Researcher: The target is UDP-N-acetylmuramate--L-alanine ligase from Candidatus Oscillibacter excrementigallinarum, possibly just one domain of it: MAKELPYKRVVLAFQPHTYSRTAKLFDRFVEELKLADAAIVAEIYAARETNTIGISSGDLCKKVPGSVYCSNLEQVTDRLRAIAQPGDLVLTVGAGDIYRAGEALLKE

The starting binder is an antibody Fv, numbered sequentially along each chain: VH: QVQLQQSGAELVRPGASVTLSCKASGYTFTSYAIHWVKQTPVHGLEWIGTIDPKFGKTAYNQKFKGKAILTAGKSSSTAYMELRSLTSEDSAVYYCTGSTLFESYWGQGTLVTVSA VL: DVVMTQTPLSLPVSLGDQASISCRSSQSLDDDDGEAIFHWYLQKPGQSPNLLIYKISNRASGVPDRFSGSGSGTDFTLKISRVEAEDLGVYFCSQDYKNKVTFGGGTKLEIK

Folding the sequences together gives this model.
Amino acid sequence: MAKELPYKRVVLAFQPHTYSRTAKLFDRFVEELKLADAAIVAEIYAARETNTIGISSGDLCKKVPGSVYCSNLEQVTDRLRAIAQPGDLVLTVGAGDIYRAGEALLKE
Amino acid sequence: QVQLQQSGAELVRPGASVTLSCKASGYTFTSYAIHWVKQTPVHGLEWIGTIDPKFGKTAYNQKFKGKAILTAGKSSSTAYMELRSLTSEDSAVYYCTGSTLFESYWGQGTLVTVSA
Amino acid sequence: DVVMTQTPLSLPVSLGDQASISCRSSQSLDDDDGEAIFHWYLQKPGQSPNLLIYKISNRASGVPDRFSGSGSGTDFTLKISRVEAEDLGVYFCSQDYKNKVTFGGGTKLEIK
């Protein structure tokens, strides 16, 4: 039985969890973001960390041509509204409240 | 071009306090944290602490808690370190650095000399 | 706190020699998420430190390919395949583990 749905493209909204984890998994995150047809990257969810490492989601975007940096959830929602099309597969992945940006889009 | 410009050398007496400054230019000041590092011949490089200027969030080396206080002025793009209750052990070169995972931006260092 | 121990403290070389500098941590820097946040810096005479190698083995921008870094767990190594005069200075390792930064004691690379 086929389980795949037809879709035009994949739109990914991703929020990394913590500075340390993002730094350690940086190359893997870049590779995964490049698989999406459109990638929106929200700022790293710090949890209880201080950014002693010196990393941001902007660094990920620099390595993923065509990706869009968003500093907060509202910007993620606004960007998803601007680029999402009927037939897109929209994925929200990551820490914190990133799933709420996807919920806001669905109410339209 | 990223630049961290530190305040000038300080000659101070024991028991006093001093505030060192570190002015950033060439990048968005609130995007990355500023570290402070002490350098002496005896101990080499010692991390003092870090401030994230966006939220004022700090992390300190336990050795320097109570000795150093880190603050930042967003509008002036300047990080500050206050050193309190100075002793001869505090004589050193102090660096500020805005390092990313990929790049290193260091100030020129500020010499602090504590002398009776 | 993690203690970083560098050896040797001083490394006299002739130009063109291979050089190797060791840094050992008091505890493993590995964890479930991936590679240690471990770096090498070079402080040339009269200058501030500059990043040389980040995340164990990645050369920073503008760093020649004669520099290489390796290691895991507690043992990390910086190698210079052919030392040039511009490579002289003090090399520091550093780590960032659980929001605490520590440096090694330094290795002075100098001419015999």
């Amino acid at each position: 039985m086929a389980k795949e749905l037809p879709y035009k493209r994949v739109v990914l909204a991703f929020q990394p969890h913590t500075y340390s984890r993002t730094a350690k998994l940086f190359d893997r995150f870049v590779e995964e973001l490049k698989l999406a047809d459109a990638a929106i990257v929200a700022e790293i969810y710090a949890a209880r960390e201080t950014n002693t490492i010196g990393i941001s989601s902007g660094d990920l975007c620099k390595k993923v041509p065509g990706s869009v940096y968003c500093s907060n959830l509202e910007q993620v929602t606004d960007r998803l509204r601007a680029i999402a099309q009927p037939g897109d597969l929209v994925l929200t992945v990551g820490a914190g409240d990133i799933y709420r940006a996807g919920e806001a889009l669905l109410k339209e | 071009q990223v630049q961290l410009q530190q305040s000038g050398a300080e000659l101070v007496r024991p028991g006093a306090s001093v505030t060192l400054s570190c002015k950033a230019s060439g990048y968005t000041f609130t995007s990355y944290a500023i570290h402070w590092v002490k350098q002496t011949p005896v101990h080499g490089l010692e991390w003092i602490g870090t401030i994230d200027p966006k939220f004022g969030k700090t992390a300190y080396n336990q050795k320097f808690k109570g000795k150093a206080i880190l603050t930042a002025g967003k509008s002036s793009s300047t990080a500050y370190m206050e050193l309190r209750s100075l002793t001869s052990e505090d004589s050193a070169v102090y660096y500020c650095t805005g390092s990313t995972l990929f790049e290193s931006y260091w100030g020129q260092g500020t010499l602090v000399t504590v002398s009776a | 706190d993690v203690v970083m121990t560098q050896t040797p403290l001083s490394l006299p070389v002739s130009l063109g020699d291979q050089a190797s500098i060791s840094c050992r941590s008091s505890q493993s820097l590995d964890d479930d998420d991936g590679e240690a946040i471990f770096h090498w810096y070079l402080q040339k005479p009269g200058q501030s430190p500059n990043l040389l190698i980040y995340k164990i083995s990645n050369r920073a921008s503008g760093v020649p390919d004669r520099f290489s870094g390796s290691g895991s767990g507690t043992d990390f190594t910086l190698k210079i395949s052919r030392v040039e005069a511009e490579d002289l200075g003090v090399y520091f390792c550093s780590q960032d583990y659980k929001n605490k930064v520590t440096f090694g004691g330094g290795t002075k690379l100098e001419i015999k």

How does it sit?

Modeller: Every structure and change in binding here is a prediction, not a measurement. Binder residues carry VH or VL; the rest are the target's.

The Fv holds a loop and a helical patch. In the loop, Thr52 is surrounded by VH His35, VH Thr50, VL Asp96 and VL Asn99, while VH Leu101 pairs backbones with Ile53 and Gly54. On the helical side, VL Asp31 and VL Asp33 form salt bridges with Lys24 and Arg21, and VH Phe102 rests against Phe26 and Asp59. This is the first baseline.

Researcher: Does VH Thr58Arg + VL Asp31Thr + VL Lys55Ser disrupt association with the target?

Modeller: Yes, severely, by prediction, and no reliable pose emerges. Threonine cannot keep VL Asp31's salt bridge to Lys24, and serine is probably too short for VL Lys55's hydrogen bonds to the Ala23 and Lys24 backbone. VH Thr58 only grazes Thr50.

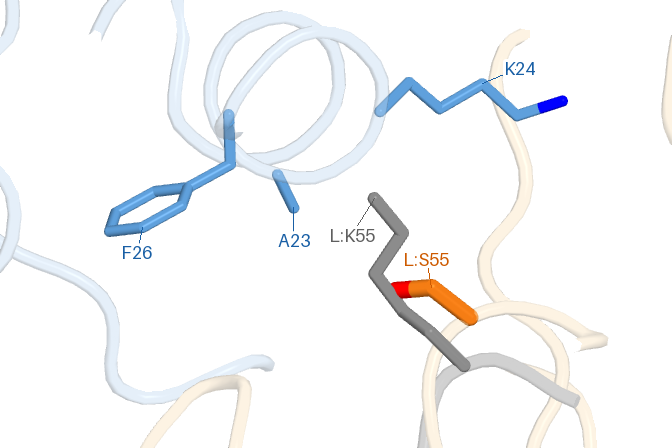
VL Lys55Ser near Ala23, Lys24 and Phe26, with the old side chain gray, the new one orange and target residues blue. Here and below, any dashes link polar atoms that lie close in one sampled model; the text counts only contacts that most of the models share.

Researcher: Is VH Thr50Asn + VL Asn99Arg a downgrade from the baseline?

Modeller: Yes, a large predicted downgrade, with no trustworthy placement. VH Thr50 packs against Thr52, and VL Asn99 hydrogen-bonds to Thr52 and the Thr50 backbone. A long arginine may not fit such close quarters, though either mutation could be responsible.

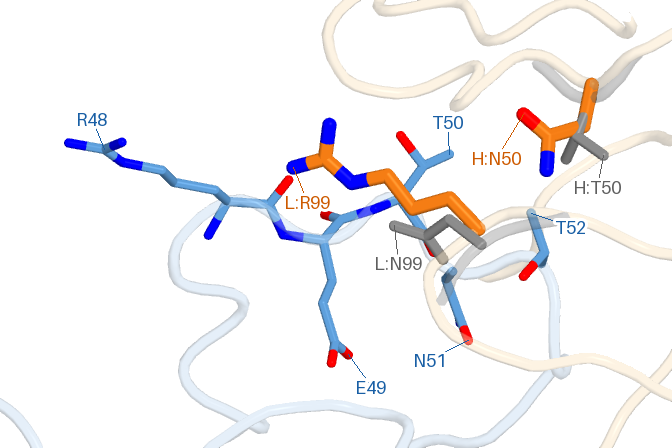
VL Asn99Arg and VH Thr50Asn laid onto the earlier pose, beside target residues Arg48 to Thr52.

Researcher: Rate VH Thr58Ile + VH Leu101Gly for its effect on binding.

Modeller: Most likely very harmful; the predicted complex is uncertain. VH Thr58 is peripheral, but VH Leu101 lies against Ala23 and Ile53. Glycine removes that hydrophobic side chain and may loosen the backbone that pairs with the target loop.

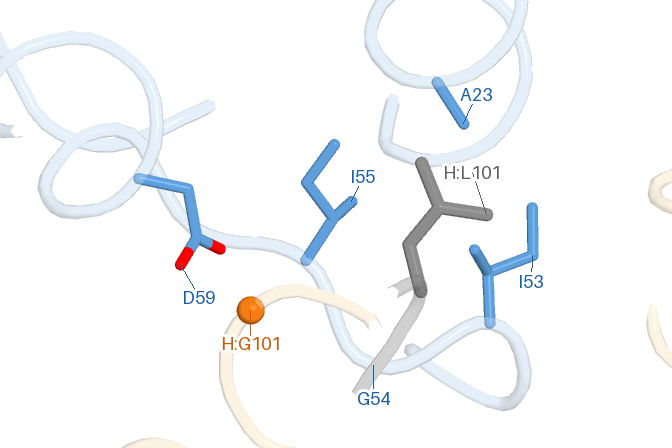
VH Leu101Gly laid onto the earlier pose, near Ala23, Ile53 and Gly54.

Researcher: Sort VH Ser99Asn + VL Asp96Ile + VL Asn99Lys: stronger binder, weaker binder or no change?

Modeller: A much weaker binder, as modelled, without a dependable pose. Isoleucine cannot make VL Asp96's hydrogen bonds to Thr52 and the Ile53 backbone, and lysine replaces another Thr52 partner. That loss seems likelier to matter than the change at VH Ser99, which only skims the loop.

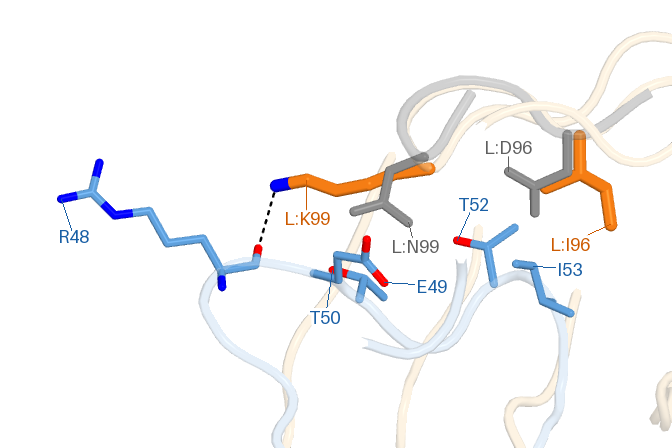
VL Asn99Lys and VL Asp96Ile beside Thr50, Thr52 and Ile53.

Researcher: Is VH Thr100Ser + VH Leu101Ala + VL Gly34Asp predicted to improve on the baseline?

Modeller: No, it is a predicted step backward. VH Ala101 keeps the backbone bond to Ile53 but loses the one to Gly54, along with leucine's packing. VL Asp34 hardly touches the target, and the salt bridges to Arg21 and Lys24 disappear. Gains, including VH Ser100 against Gly54 and a VH Lys54 salt bridge to Glu43, evidently fall short.

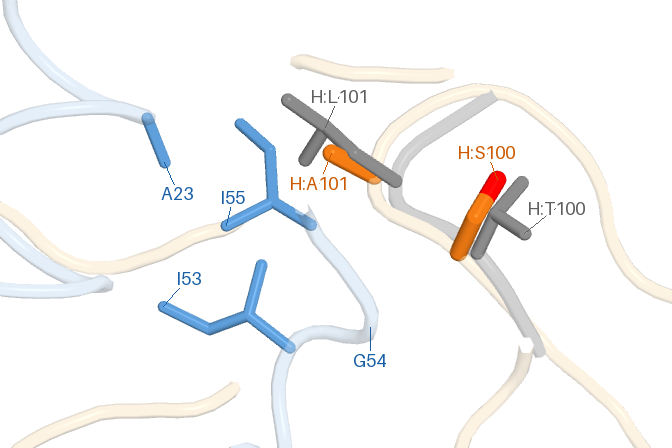
VH Leu101Ala and VH Thr100Ser near Ala23, Ile53 and Gly54.

Researcher: Does VL Asp96Asn + VL Asn99Asp + VL Val101Ile disrupt association?

Modeller: No, association is predicted to improve, and this candidate becomes the baseline. VL Asn96 keeps its Thr52 hydrogen bond but leaves Ile53. VL Asp99 retains both of asparagine's hydrogen bonds and now packs against Thr52, while VL Ile101 makes no lasting contact.

Elsewhere, VH Ala33 meets Thr52, VH Leu101 reaches Phe26 but loses its Gly54 bond, and VL Glu35 pairs backbones with Lys24. Moving the negative charge may suit the loop, but no mutation is isolated.

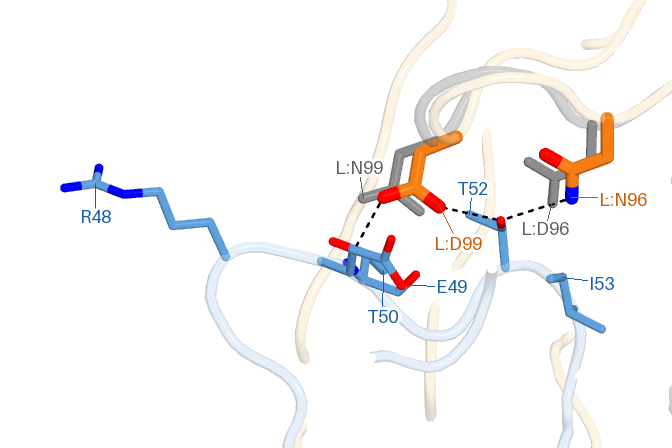
VL Asn99Asp and VL Asp96Asn beside Thr50, Thr52 and Ile53.

Researcher: Should VH Leu101Arg + VL Glu35Arg count as a downgrade?

Modeller: Yes, a steep one in the prediction, which finds no convincing pose. One arginine brings charge to leucine's hydrophobic seat among Ala23, Phe26 and Ile53. The other reverses a charge beside Lys24. Either could plausibly be unfavorable.

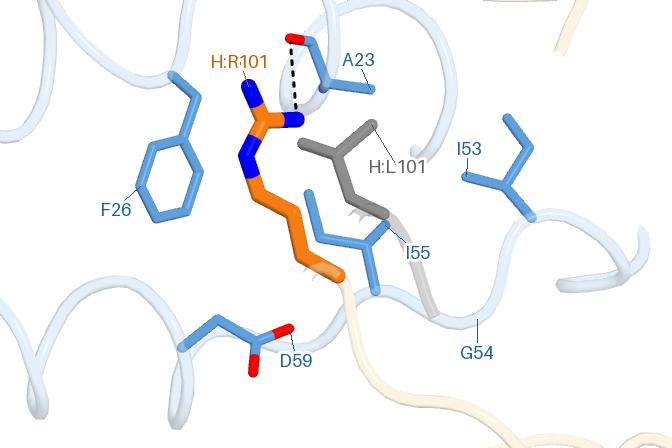
VH Leu101Arg among Ala23, Phe26 and Ile53.

Researcher: How would you rate VH Thr100His + VL Asp33Glu?

Modeller: Probably harmful to predicted binding. VL Glu33 keeps the Arg21 salt bridge but loses aspartate's packing there, and VH His100 only brushes the target. The backbone bond from VL Glu35 to Lys24 goes, while VH Leu101 regains Gly54. Keeping the charge may not be enough when side-chain length changes.

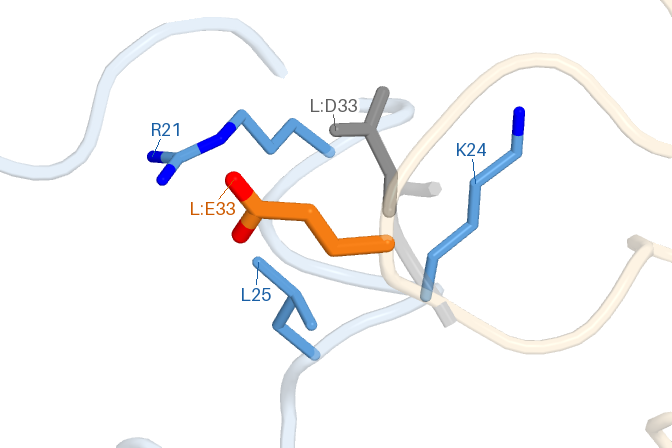
VL Asp33Glu near Arg21, Lys24 and Leu25.

Researcher: Stronger, weaker or unchanged for VH Thr100Ile + VL Asp31His + VL Asp99Gly?

Modeller: Far weaker, by prediction, with the placement unresolved. VH Thr100 contributes little contact, but the other mutations remove two acidic anchors: the Lys24 salt bridge and the side chain hydrogen-bonding to Thr50 and Thr52. Losing both probably undermines each half of the site.

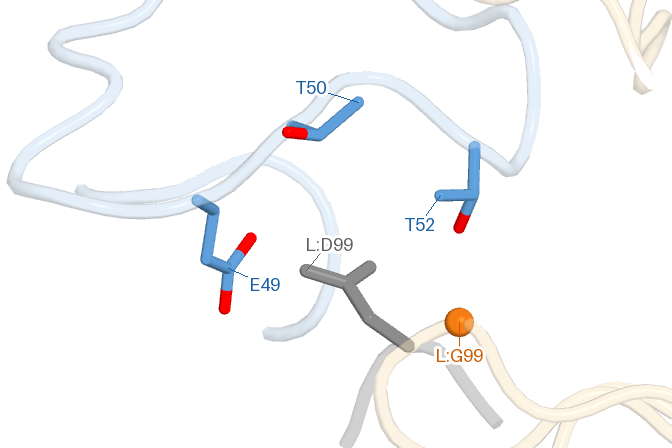
VL Asp99Gly beside Glu49, Thr50 and Thr52.

Researcher: Does the prediction make VH Phe55Trp + VH Ser99Gly an improvement?

Modeller: No, it is computed to be worse. VH Trp55 loses phenylalanine's faint touch on Tyr19, and VH Gly99 skims only Gly54, where serine also skims Thr52 and Ile53. Nearby contacts shift: VH Ala33 leaves Thr52 and VH Leu101 leaves Phe26, while VH Tyr32 meets Gly54. The serine may support the interface indirectly.

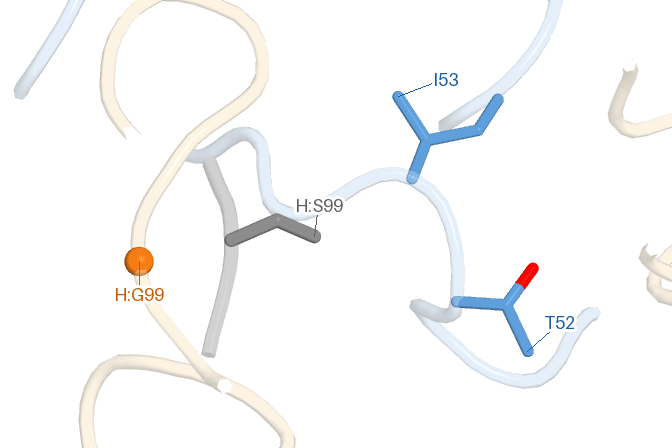
VH Ser99Gly near Thr52 and Ile53.

Researcher: Is association disrupted by VH Ser99Gly + VL Asp33Ser + VL Asn96Ser?

Modeller: Yes, badly in the model, and no credible pose remains. The glycine recurs, now alongside loss of the charge that pairs with Arg21. VL Ser96 can still form hydrogen bonds, but may be too short to reach Thr52.

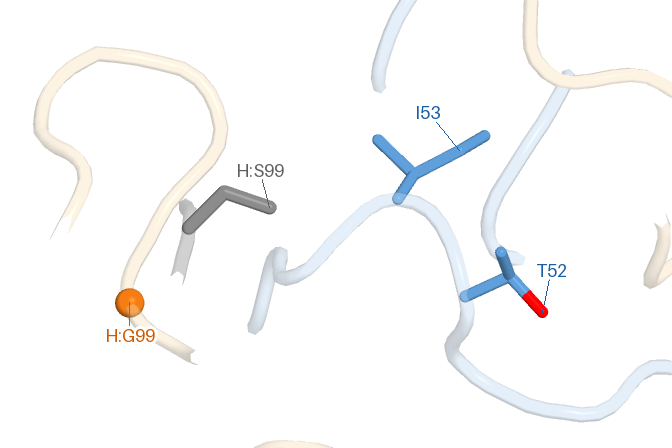
VH Ser99Gly beside Thr52 and Ile53.

Researcher: Would VH Ser31Glu + VH Leu101Phe + VL Asp31Gln be a downgrade?

Modeller: Yes, a major predicted downgrade, with no settled geometry. Phenylalanine is hydrophobic but may be too bulky for leucine's place among Ala23, Phe26 and Ile53. Glutamine also gives up the Lys24 salt bridge, so size alone cannot be blamed. VH Ser31 merely grazes Gly54.

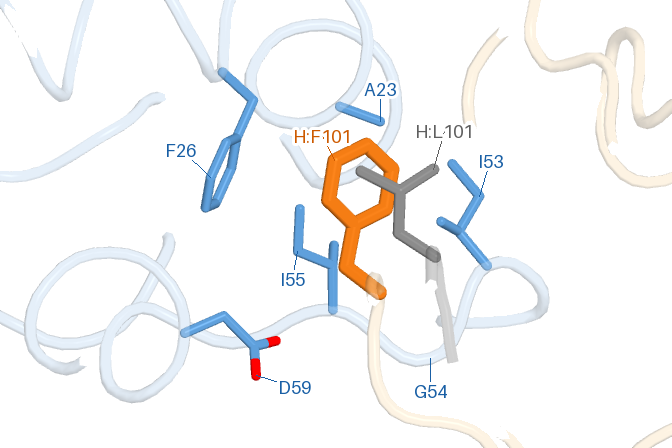
VH Leu101Phe among Ala23, Phe26 and Ile53.

Researcher: What is your rating of VH Phe55Asn + VL Glu35Asp?

Modeller: Most likely beneficial to predicted binding, and both mutations join the baseline. VH Asn55 drops the marginal Tyr19 contact, and VL Asp35 keeps glutamate's charge and backbone bond to Lys24. The contacts do not explain the gain.

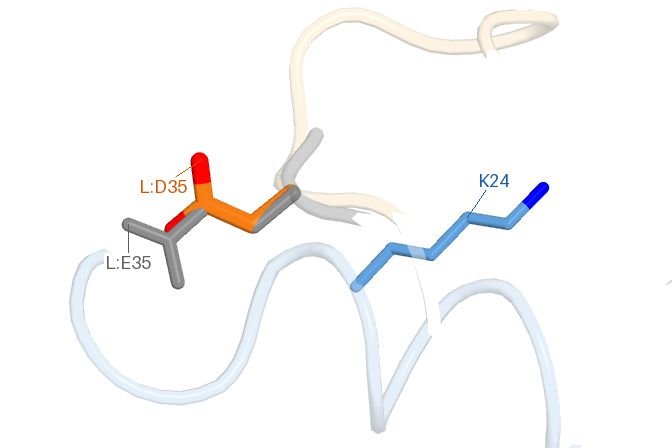
VL Glu35Asp beside Lys24.

Researcher: Which bin takes VH Ala33Leu + VL Leu29Ile + VL Asn96Asp: stronger, weaker or no change?

Modeller: Much weaker, as computed, and the pose is unreliable. Leucine may crowd Thr52 where VH Ala33 fits, while VL Leu29 has no regular target contact. Aspartate at VL 96 is tolerated in the starting design, but here it joins VL Asp99, and two acids near Thr52 may repel each other.

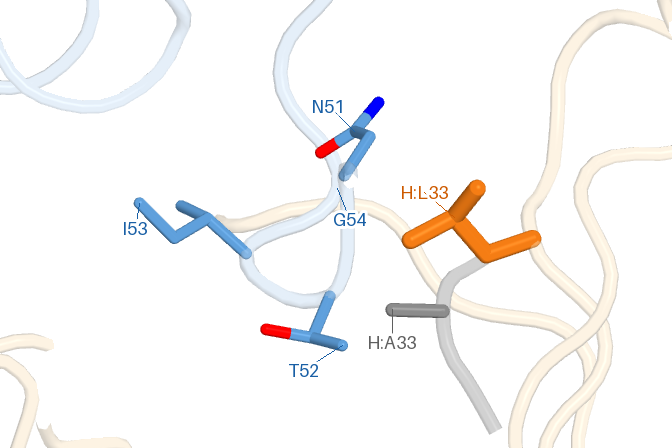
VH Ala33Leu beside the loop from Asn51 to Gly54.

Researcher: Is VH Lys54Tyr + VL Ile37Asp expected to beat the baseline?

Modeller: No, the prediction is a long step backward, with no well-defined complex. VH Lys54 has no consistent target contact, whereas VL Ile37 packs against Ala23 and Lys24. Aspartate might seem a good partner for the lysine, but this position probably needs nonpolar packing.

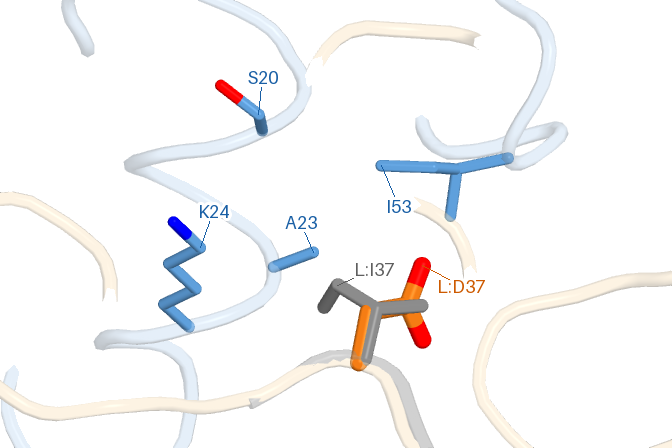
VL Ile37Asp laid onto the earlier pose, near Ala23, Lys24 and Ile53.

Researcher: Does VH Thr100Arg + VL Asp33Asn + VL Ile37Phe disrupt association?

Modeller: Yes, the predicted disruption is large. VL Phe37 extends its packing to Ser20 and Ile53, but VL Asn33 loses this baseline's Leu25 contact, and VH Arg100 still only skims the loop. The Lys24 salt bridge breaks, and VL Asp35 comes close to the like-charged Glu49. The larger ring may gain its contacts by displacing neighbors.

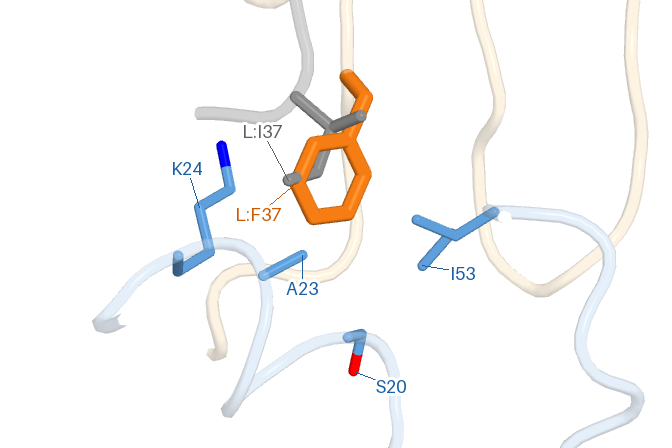
VL Ile37Phe among Ser20, Ala23, Lys24 and Ile53.

Researcher: Is VH Ala59Pro + VL Gly34Lys + VL Asp35Tyr a downgrade?

Modeller: No, essentially a lateral move in the prediction, so the baseline stays. VH Pro59 packs against Thr50 as alanine does, and VL Lys34 makes no stable contact. VL Tyr35 trades a backbone bond for packing against Ser20, Arg21 and Lys24. VL Leu29 and VL Ala36 gain hydrogen bonds to Lys24, but its salt bridge is lost. These exchanges seem to cancel.

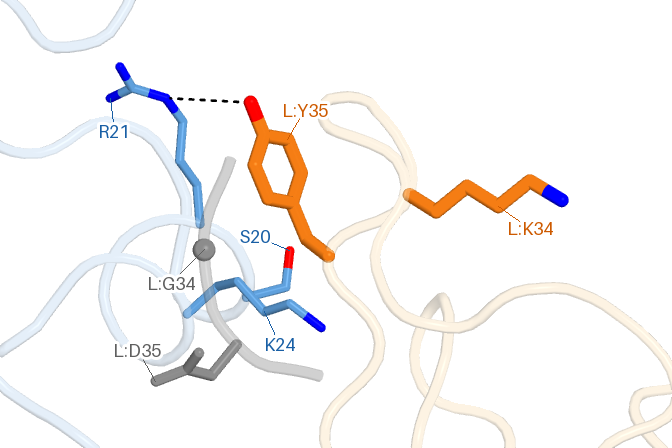
VL Asp35Tyr and VL Gly34Lys near Ser20, Arg21 and Lys24, with the old binder laid onto the new pose.

Researcher: Rate VH Ala33Val + VL Asp30Leu.

Modeller: Likely beneficial to predicted binding, and it becomes the baseline. VH Val33 packs against Asn51 and Gly54 instead of Thr52. VH Leu101 recovers its Gly54 bond but leaves Phe26, and VL Asp35 and VL Ile37 lose their Lys24 contacts. Valine may fill space that leucine would overfill. VL 30 has no steady target contact before or after, though an indirect contribution is possible.

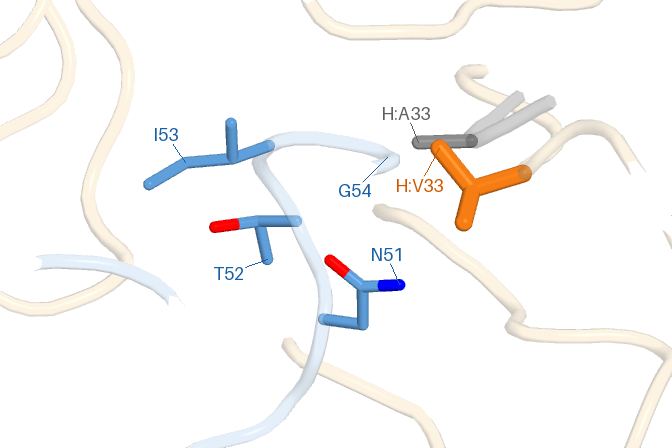
VH Ala33Val beside the loop from Asn51 to Gly54.

Researcher: Which design is best overall?

Modeller: That last baseline, which has a confident modelled interface and is predicted to bind far better than the start. It carries VH Ala33Val + VH Phe55Asn + VL Asp30Leu + VL Glu35Asp + VL Asp96Asn + VL Asn99Asp + VL Val101Ile.

Its sequence is: VH: QVQLQQSGAELVRPGASVTLSCKASGYTFTSYVIHWVKQTPVHGLEWIGTIDPKNGKTAYNQKFKGKAILTAGKSSSTAYMELRSLTSEDSAVYYCTGSTLFESYWGQGTLVTVSA VL: DVVMTQTPLSLPVSLGDQASISCRSSQSLLDDDGDAIFHWYLQKPGQSPNLLIYKISNRASGVPDRFSGSGSGTDFTLKISRVEAEDLGVYFCSQNYKDKITFGGGTKLEIK

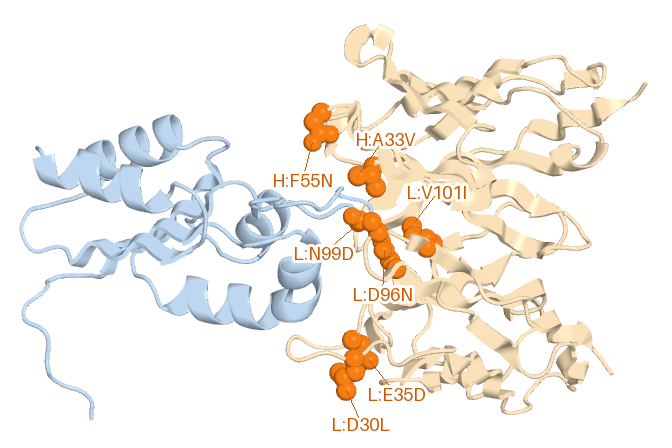
The final complex, with the target pale blue, the binder pale orange and side chains that differ from the start as orange spheres.

Researcher: What does this target want from a binder?

Modeller: The predictions favor compact polar partners around Thr52: VH His35, VH Thr50, VL Asn96 and VL Asp99, with VH Lys57 bonding to the Glu49 backbone. They favor moderate hydrophobic side chains nearby: leucine at VH 101 and isoleucine at VL 37 against Ala23 and Ile53, and valine at VH 33. VH Phe102 covers Phe26 and Asp59. On the helix, they favor aspartates at VL 31 and VL 33 for Lys24 and Arg21, plus VL Lys55 for the Ala23 backbone.

Since mutations come in groups, individual preferences are inferences. Still, the predictions argue against replacing VH Leu101, putting long positive side chains at VL 99, pairing acids at VL 96 and VL 99, or placing charge or extra bulk at VL 37.